Engineer: The target is a DUF2203 family protein from Acidobacteriota: MPQRNPNQQKPRIFTLEEARQLVPWLMEASREAEARVFEIQQKAKDTRGAQTRSQRIIQYWAETVTKLGAEPKQPFTVDFDSGKDYFCWEYPEEDIYFRHDYHLGYAGRYRIEDSE

The starting minibinder is: DEEEEEENRAEVERLTRRIRELAEEFVAAFAAGDPRAAEIEEEQLATYRRLAEVARDVDDDDEIELLFALLRDMILDFLFAQMAEEEEEERRR

Folding the sequences together gives this model.
């Protein structure tokens, strides 16, 4: 039986295929978080209250990403540690198309070369 | 307005029960190697989408917490299934 951390796991190492399998779930989580933040801002009568509620939603999103073993960045960007760099997904991208070096961050994203 | 909110709360309760039923079905199907596991997962996603739509009309932070907890539970079920498949592949070597 595999040993699992029952709380939160440090970032795991992903193959591209493993990371891609999580995209449907990340899409749903990110879509809901974005829609809820938008709705909160639309209905806000109190700017401070709206920001607090929005931050809570974003925190839930980040916790979900972290439980998957990935790294949440600016909402709604997710990095997957490949062992040598990051695969990088950003809502609402339909798949994982990009990667970047550990030290360059999102600004250094380049397209993954695959035969299609 | 108030009648619509009551209907929405009832629908949230129904969808929440459905999601829990699907989670149990998914684990059972996956453990048995039943190819229906993939269909059950798709139904979980569809049910979650419907629940999220209905819950947006309810101004209640507890409903939002429930939605994210249910999503995390479904994702953890998927991850467990993926890890078990990886162990099976290692054993074939």

Analyst: No binder here has been made or assayed; all structures and outcomes are computed predictions.

Engineer: What happens with binder tyrosine 48 to tryptophan and isoleucine 64 to threonine?

Analyst: The start has no reliable pose, so neither has known contacts. The candidate scores far above it and becomes the baseline. Trp48, on the binder's second helix, rests against the target's Glu28 and Glu32. Thr64, on the third, touches target Tyr60 and hydrogen-bonds to Arg36. Either could help anchor the binder.

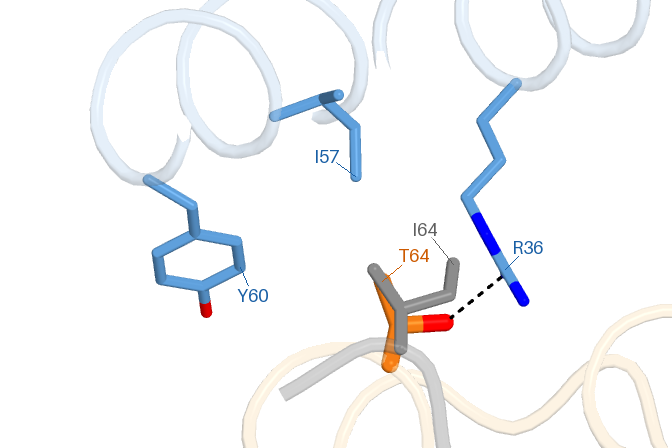
Isoleucine 64 to threonine near Arg36, Ile57 and Tyr60, with the old side chain gray, the new orange and target residues blue. These views use one predicted model apiece and draw its polar contacts as dashes; the text counts only contacts that most of the models share.

Engineer: And alanine 52 to serine with phenylalanine 68 to asparagine?

Analyst: Both touch target Glu32; the alanine's backbone also bonds to Arg36, and the phenylalanine covers Ala33 and Tyr60. The pair is predicted to be severely damaging. No dependable pose remains, perhaps because small, polar asparagine cannot cover that nonpolar patch.

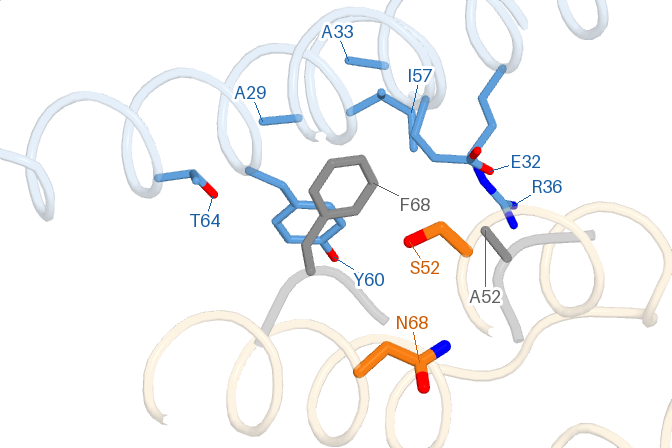
Phenylalanine 68 to asparagine and alanine 52 to serine, overlaid on the earlier pose near Glu32 and Tyr60.

Engineer: Glutamate 41 to leucine and glutamate 65 to aspartate?

Analyst: They lie against target Trp25 and Tyr60, respectively. This scores far below the baseline. Both contacts persist, but binder Arg72 leaves target Tyr60 and Glu63, suggesting a small displacement.

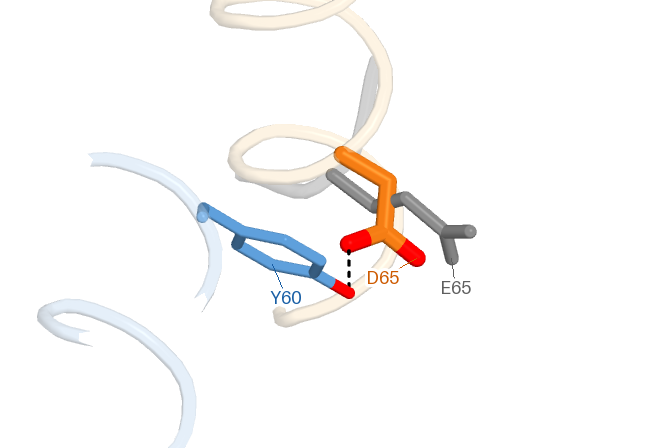
Glutamate 65 to aspartate beside Tyr60.

Engineer: How about glutamate 65 to methionine and isoleucine 75 to threonine?

Analyst: The glutamate meets target Tyr60, the isoleucine Trp25 and Leu68. Heavy damage is predicted. Those partners remain, though threonine probably suits such greasy neighbors less well, and binder Arg72 again loses contacts.

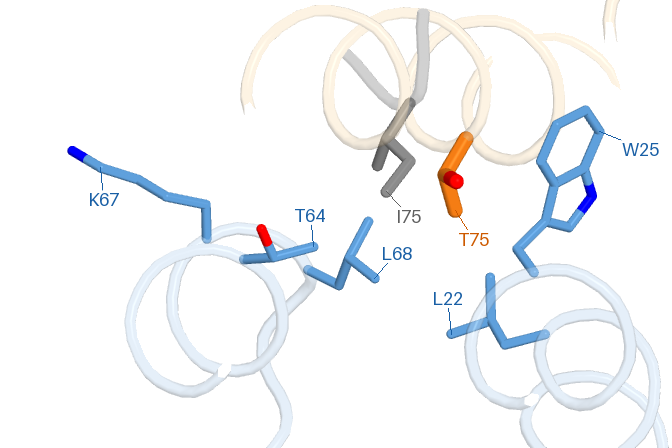
Isoleucine 75 to threonine near Trp25 and Leu68.

Engineer: Arginine 49 to asparagine, phenylalanine 80 to leucine and glutamate 87 to aspartate?

Analyst: Only the arginine has steady contacts, forming a salt bridge with target Glu28 near the like-charged Arg31. The candidate scores well below the baseline. Asparagine hydrogen-bonds to target Glu28 instead, and losing the charge pair may be the cost.

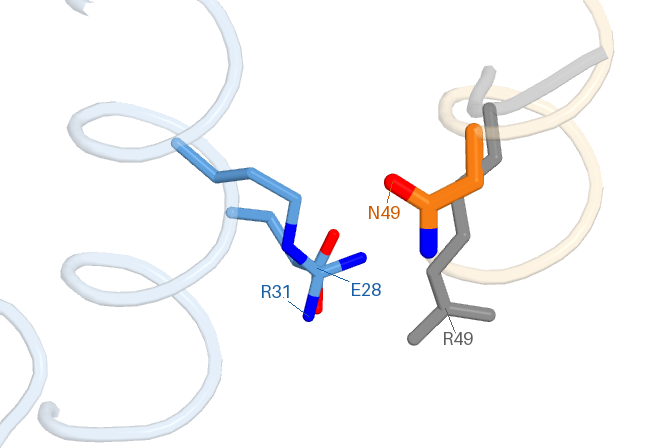
Arginine 49 to asparagine near Glu28 and Arg31.

Engineer: What about leucine 45 to histidine with glutamate 65 to isoleucine?

Analyst: The leucine leans on target Glu28, the glutamate on Tyr60. These are predicted to be very damaging. Histidine reaches target Trp25 and bonds to Glu28, while isoleucine keeps Tyr60. Binder Glu41 leaves the target's Trp25, but the contacts offer no clear explanation.

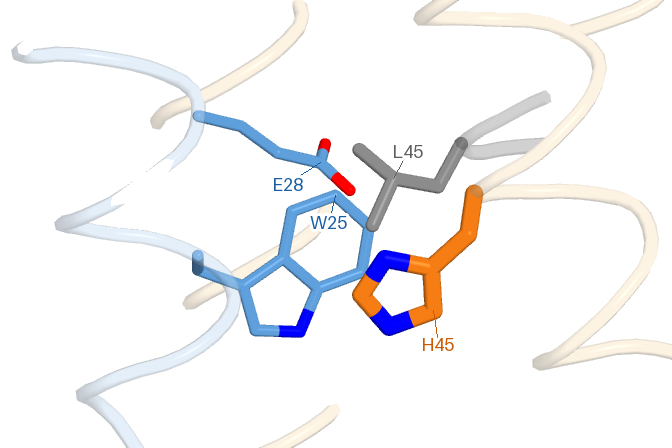
Leucine 45 to histidine near Trp25 and Glu28.

Engineer: Threonine 64 to isoleucine and glutamate 65 to leucine?

Analyst: Both touch target Tyr60, and the threonine bonds to Arg36. The result scores far below the baseline. Isoleucine trades that bond for contact with target Ile57, and leucine keeps Tyr60. Every candidate replacing binder Glu65 has fared badly, so it may matter, though it never changes alone.

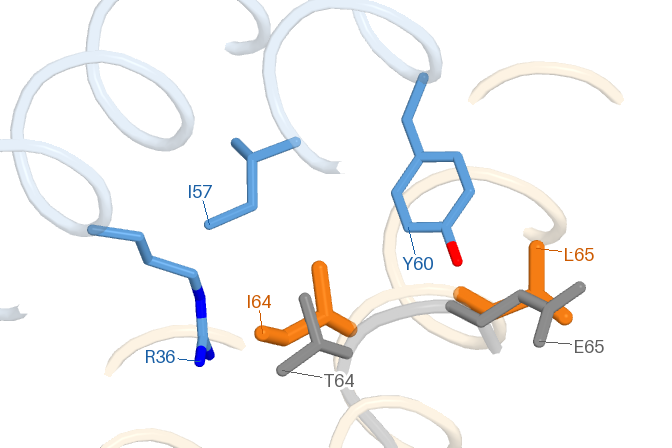
Threonine 64 to isoleucine and glutamate 65 to leucine near Arg36, Ile57 and Tyr60.

Engineer: Glutamate 41 to arginine, leucine 67 to threonine, leucine 71 to isoleucine and glutamate 87 to asparagine?

Analyst: Position 41 touches target Trp25, 67 touches Glu32, and 71 spans Trp25, Ala29 and Thr64; 87 has no partner. The set scores below the baseline. Threonine leaves target Glu32, isoleucine swaps Thr64 for Glu28, and binder Arg72 loses its salt bridge to target Glu63. Branching near the backbone may alter the fit.

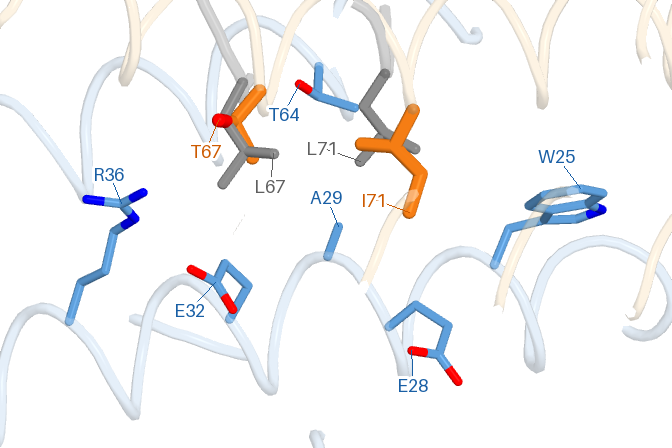
Leucine 71 to isoleucine and leucine 67 to threonine near Trp25, Ala29 and Glu32.

Engineer: Alanine 55 to proline, phenylalanine 68 to methionine, methionine 74 to lysine and glutamate 87 to glutamine?

Analyst: The alanine grazes target Arg36, the phenylalanine covers Glu32, Ala33 and Tyr60, and the methionine meets Trp25; the glutamate is free. The combination is predicted to be highly damaging. The binder shifts, and its Met68 misses target Glu32. Proline may distort the second helix, and losing the ring may loosen packing.

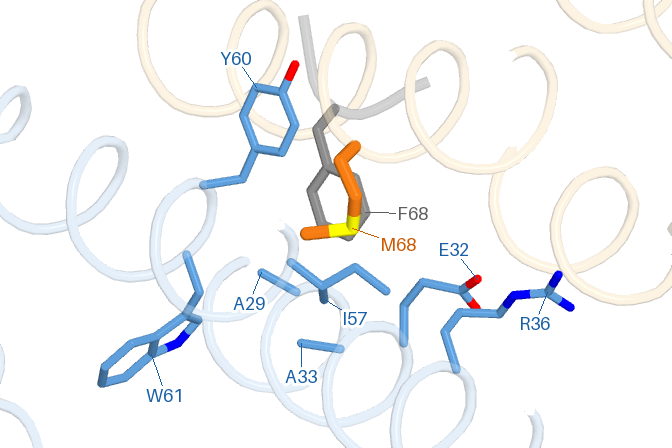
Phenylalanine 68 to methionine near Glu32, Ala33 and Tyr60.

Engineer: Leucine 45 to tyrosine, leucine 67 to isoleucine, leucine 71 to glutamate and leucine 79 to alanine?

Analyst: These leucines touch, in order, target Glu28, Glu32, the Trp25 patch and Leu68. The candidate scores far below the baseline and has no trustworthy pose. Burying a charge at 71 is a plausible cause.

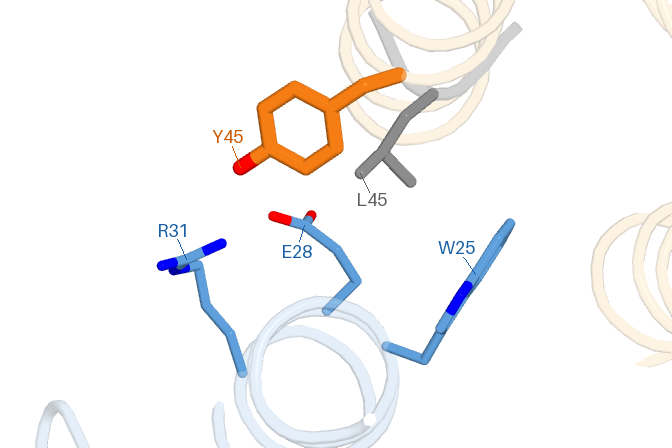
Leucine 45 to tyrosine, overlaid on the earlier pose near Trp25 and Glu28.

Engineer: Glutamate 41 to glutamine, alanine 52 to lysine and arginine 56 to tyrosine?

Analyst: The glutamate touches target Trp25, the alanine sits against Glu32, and the arginine pairs with Glu32's charge. Severe damage is predicted, with no settled pose. Lysine may crowd the alanine's spot, and tyrosine cannot form the salt bridge.

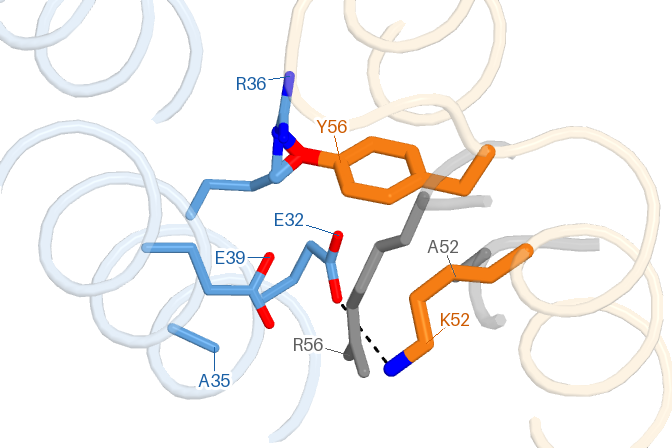
Arginine 56 to tyrosine and alanine 52 to lysine near Glu32 and Arg36.

Engineer: Threonine 16 to valine, arginine 56 to leucine, threonine 64 to isoleucine and phenylalanine 78 to histidine?

Analyst: Position 16, on the first helix, has no partner. The others meet target Glu32, Arg36 with Tyr60, and Trp25, respectively. This scores far below the baseline, without a credible pose. Removing the same salt bridge may contribute.

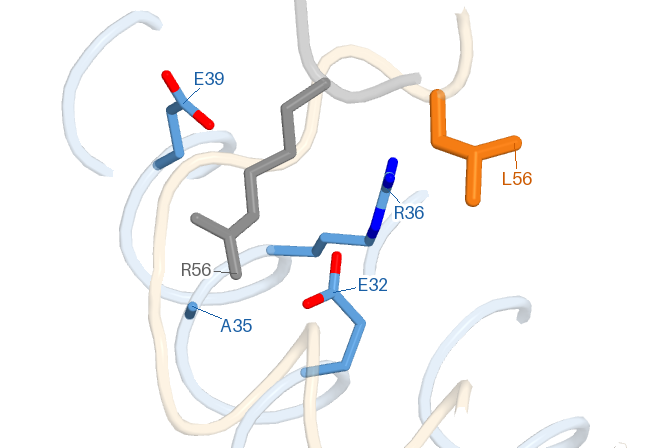
Arginine 56 to leucine, overlaid on the earlier pose near Glu32 and Arg36.

Engineer: Leucine 76 to arginine, phenylalanine 78 to methionine and leucine 79 to methionine?

Analyst: They contact target Lys67, Trp25 and Leu68, respectively. The trio is predicted to be strongly damaging. The binder moves and all three lose their partners. Perhaps arginine repels the target's Lys67, or its Trp25 prefers a neighboring ring.

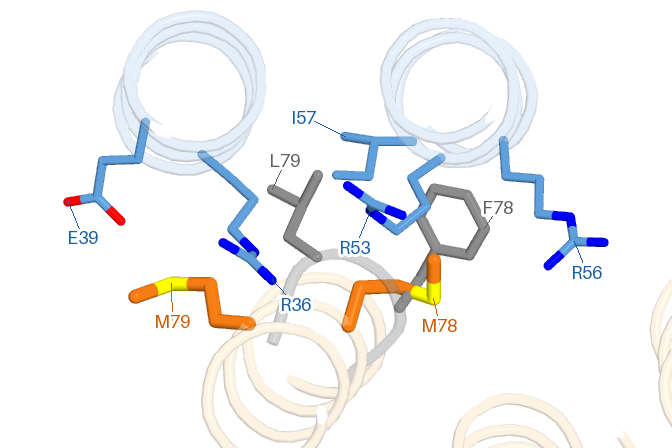
Leucine 79 to methionine and phenylalanine 78 to methionine, with the old binder overlaid on the new pose near Arg36, Glu39 and Ile57.

Engineer: Glutamate 41 to glutamine, leucine 45 to phenylalanine, threonine 64 to isoleucine and phenylalanine 68 to tryptophan?

Analyst: The old residues meet, in order, target Trp25; Glu28; Arg36 and Tyr60; and Glu32, Ala33 and Tyr60. The set is predicted to be advantageous and becomes the baseline. Binder Phe45 adds target Pro24 and Trp25, while binder Trp68 adds Ala29 and Trp61. Binder Asp59 now forms a salt bridge with target Arg36. Broader aromatic coverage probably helps, although no replacement is isolated. The threonine's hydrogen bond and the backbone bonds involving binder Ala52 and Arg72 appear dispensable here.

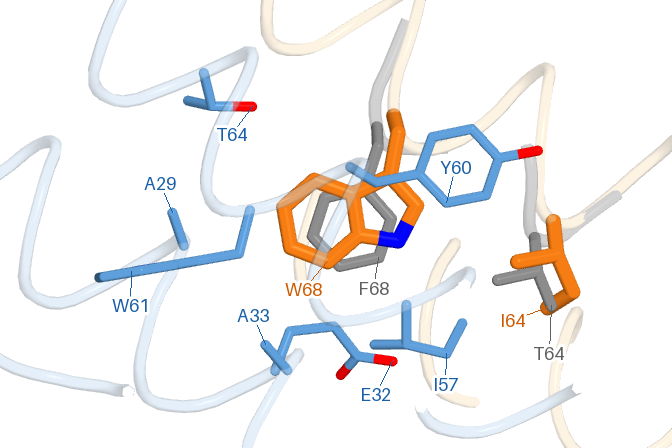
Phenylalanine 68 to tryptophan and threonine 64 to isoleucine near Ala29, Tyr60 and Trp61.

Engineer: Arginine 49 to asparagine, methionine 74 to glutamate and isoleucine 75 to tyrosine?

Analyst: The arginine pairs with target Glu28. The others touch Trp25, with the isoleucine also reaching Lys67 and Leu68. The candidate scores far below the new baseline and lacks a reliable pose. A lost salt bridge, added charge or excess bulk could each be responsible.

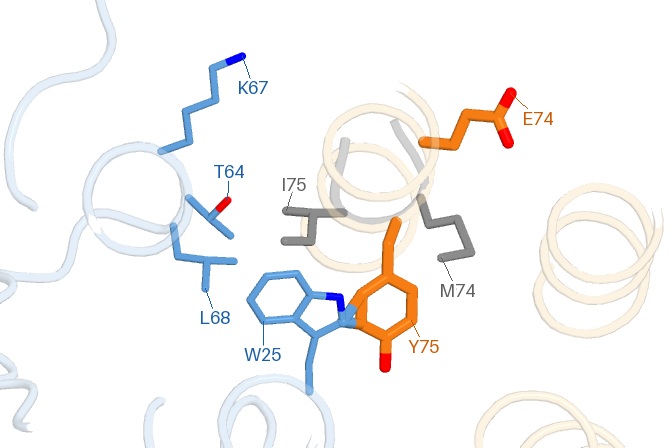
Isoleucine 75 to tyrosine and methionine 74 to glutamate near Trp25 and Leu68.

Engineer: Glutamine 41 to methionine, alanine 52 to arginine, leucine 76 to isoleucine and methionine 83 to phenylalanine?

Analyst: The glutamine brushes target Trp25, the alanine meets Glu32 and the methionine Arg4; the leucine is now free. These are predicted to be very damaging, leaving the pose unresolved. That has accompanied every replacement of binder Ala52, suggesting little room there.

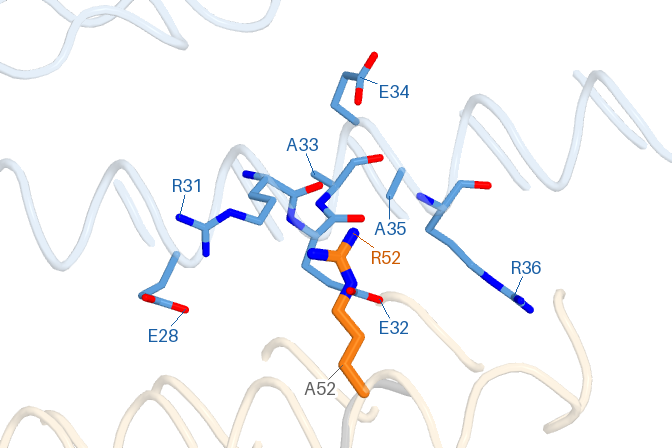
Alanine 52 to arginine, overlaid on the earlier pose near Glu32 and Arg36.

Engineer: Tryptophan 48 to tyrosine and leucine 67 to valine?

Analyst: Both rest on target Glu32, the tryptophan also on Glu28. The pair scores far below the baseline. Valine keeps its contact, but tyrosine only skims the two glutamates, suggesting the larger ring fills this gap better.

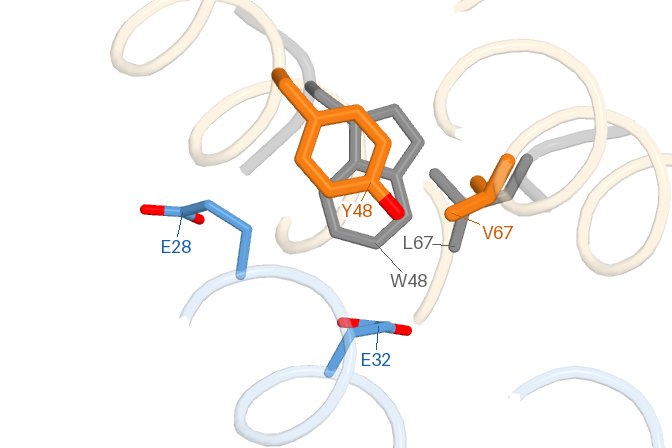
Tryptophan 48 to tyrosine and leucine 67 to valine near Glu28 and Glu32.

Engineer: Glutamate 63 to alanine, leucine 76 to glycine and phenylalanine 78 to tyrosine?

Analyst: Only the phenylalanine has a steady partner, target Trp25. The prediction is advantageous, and this candidate becomes the baseline. Tyrosine keeps that contact, glycine grazes target Lys67 and alanine stays clear. Such small contact changes do not explain the gain.

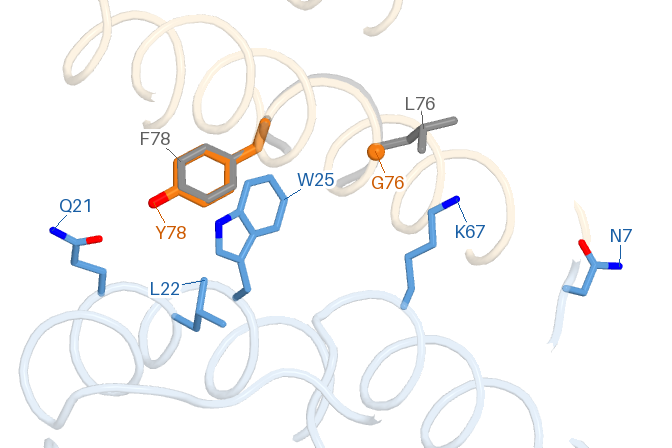
Phenylalanine 78 to tyrosine and leucine 76 to glycine near Trp25 and Lys67.

Engineer: Phenylalanine 45 to isoleucine, arginine 56 to lysine, aspartate 59 to asparagine and leucine 71 to glutamine?

Analyst: The phenylalanine covers target Pro24, Trp25 and Glu28, and the leucine Trp25, Ala29 and Thr64. The arginine and the aspartate, a loop residue, form salt bridges with target Glu32 and Arg36. This scores far below the baseline. Both bridges vanish, isoleucine loses target Pro24, and glutamine keeps only Ala29, so packing and charge pairing probably both suffer.

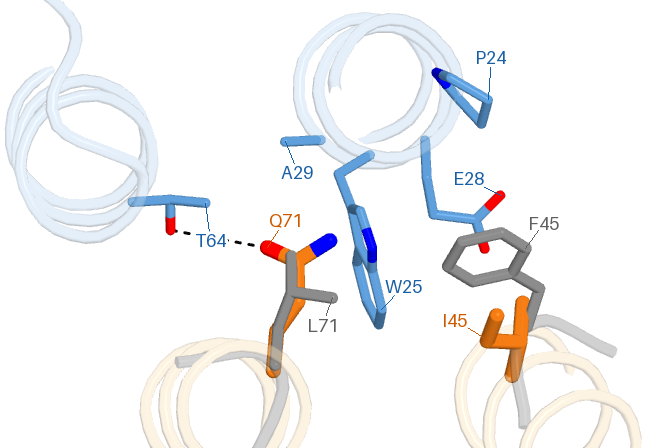
Leucine 71 to glutamine and phenylalanine 45 to isoleucine near Pro24, Trp25 and Ala29.

Engineer: Which design is best overall?

Analyst: The one carrying binder Gln41, Phe45, Trp48, Ala63, Trp68, Gly76 and Tyr78, with Ile64 restored. It scores far above the start, with a confidently predicted interface: DEEEEEENRAEVERLTRRIRELAEEFVAAFAAGDPRAAEIQEEQFATWRRLAEVARDVDDDDAIELLWALLRDMIGDYLFAQMAEEEEEERRR

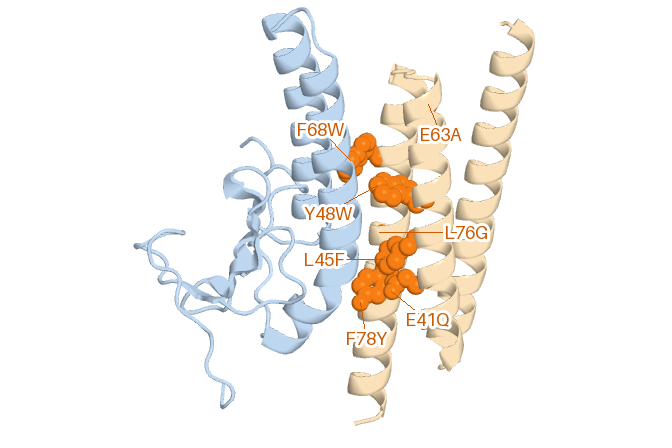
The final complex, target pale blue and binder pale orange, with side chains differing from the start as orange spheres.

Engineer: What does this target want from a binder?

Analyst: The predictions favor two helices covering its nonpolar patches. Binder Trp68 spans target Ala29, Ala33, Tyr60 and Trp61, with binder Ile64 and Glu65 also against Tyr60. Binder Phe45, Leu71, Met74, Ile75 and Tyr78 surround target Trp25, while binder Trp48 and the small Ala52 sit against target Glu32. Salt bridges join binder Arg49, Arg56, Asp59 and Arg72 to target Glu28, Glu32, Arg36 and Glu63, respectively.

They disfavor smaller side chains at binder positions 48 and 68, larger ones at 52, charged or small polar ones at 71, 74 and 75, and replacing Arg49, Arg56 or Glu65. Because replacements always come in groups, each preference remains an inference.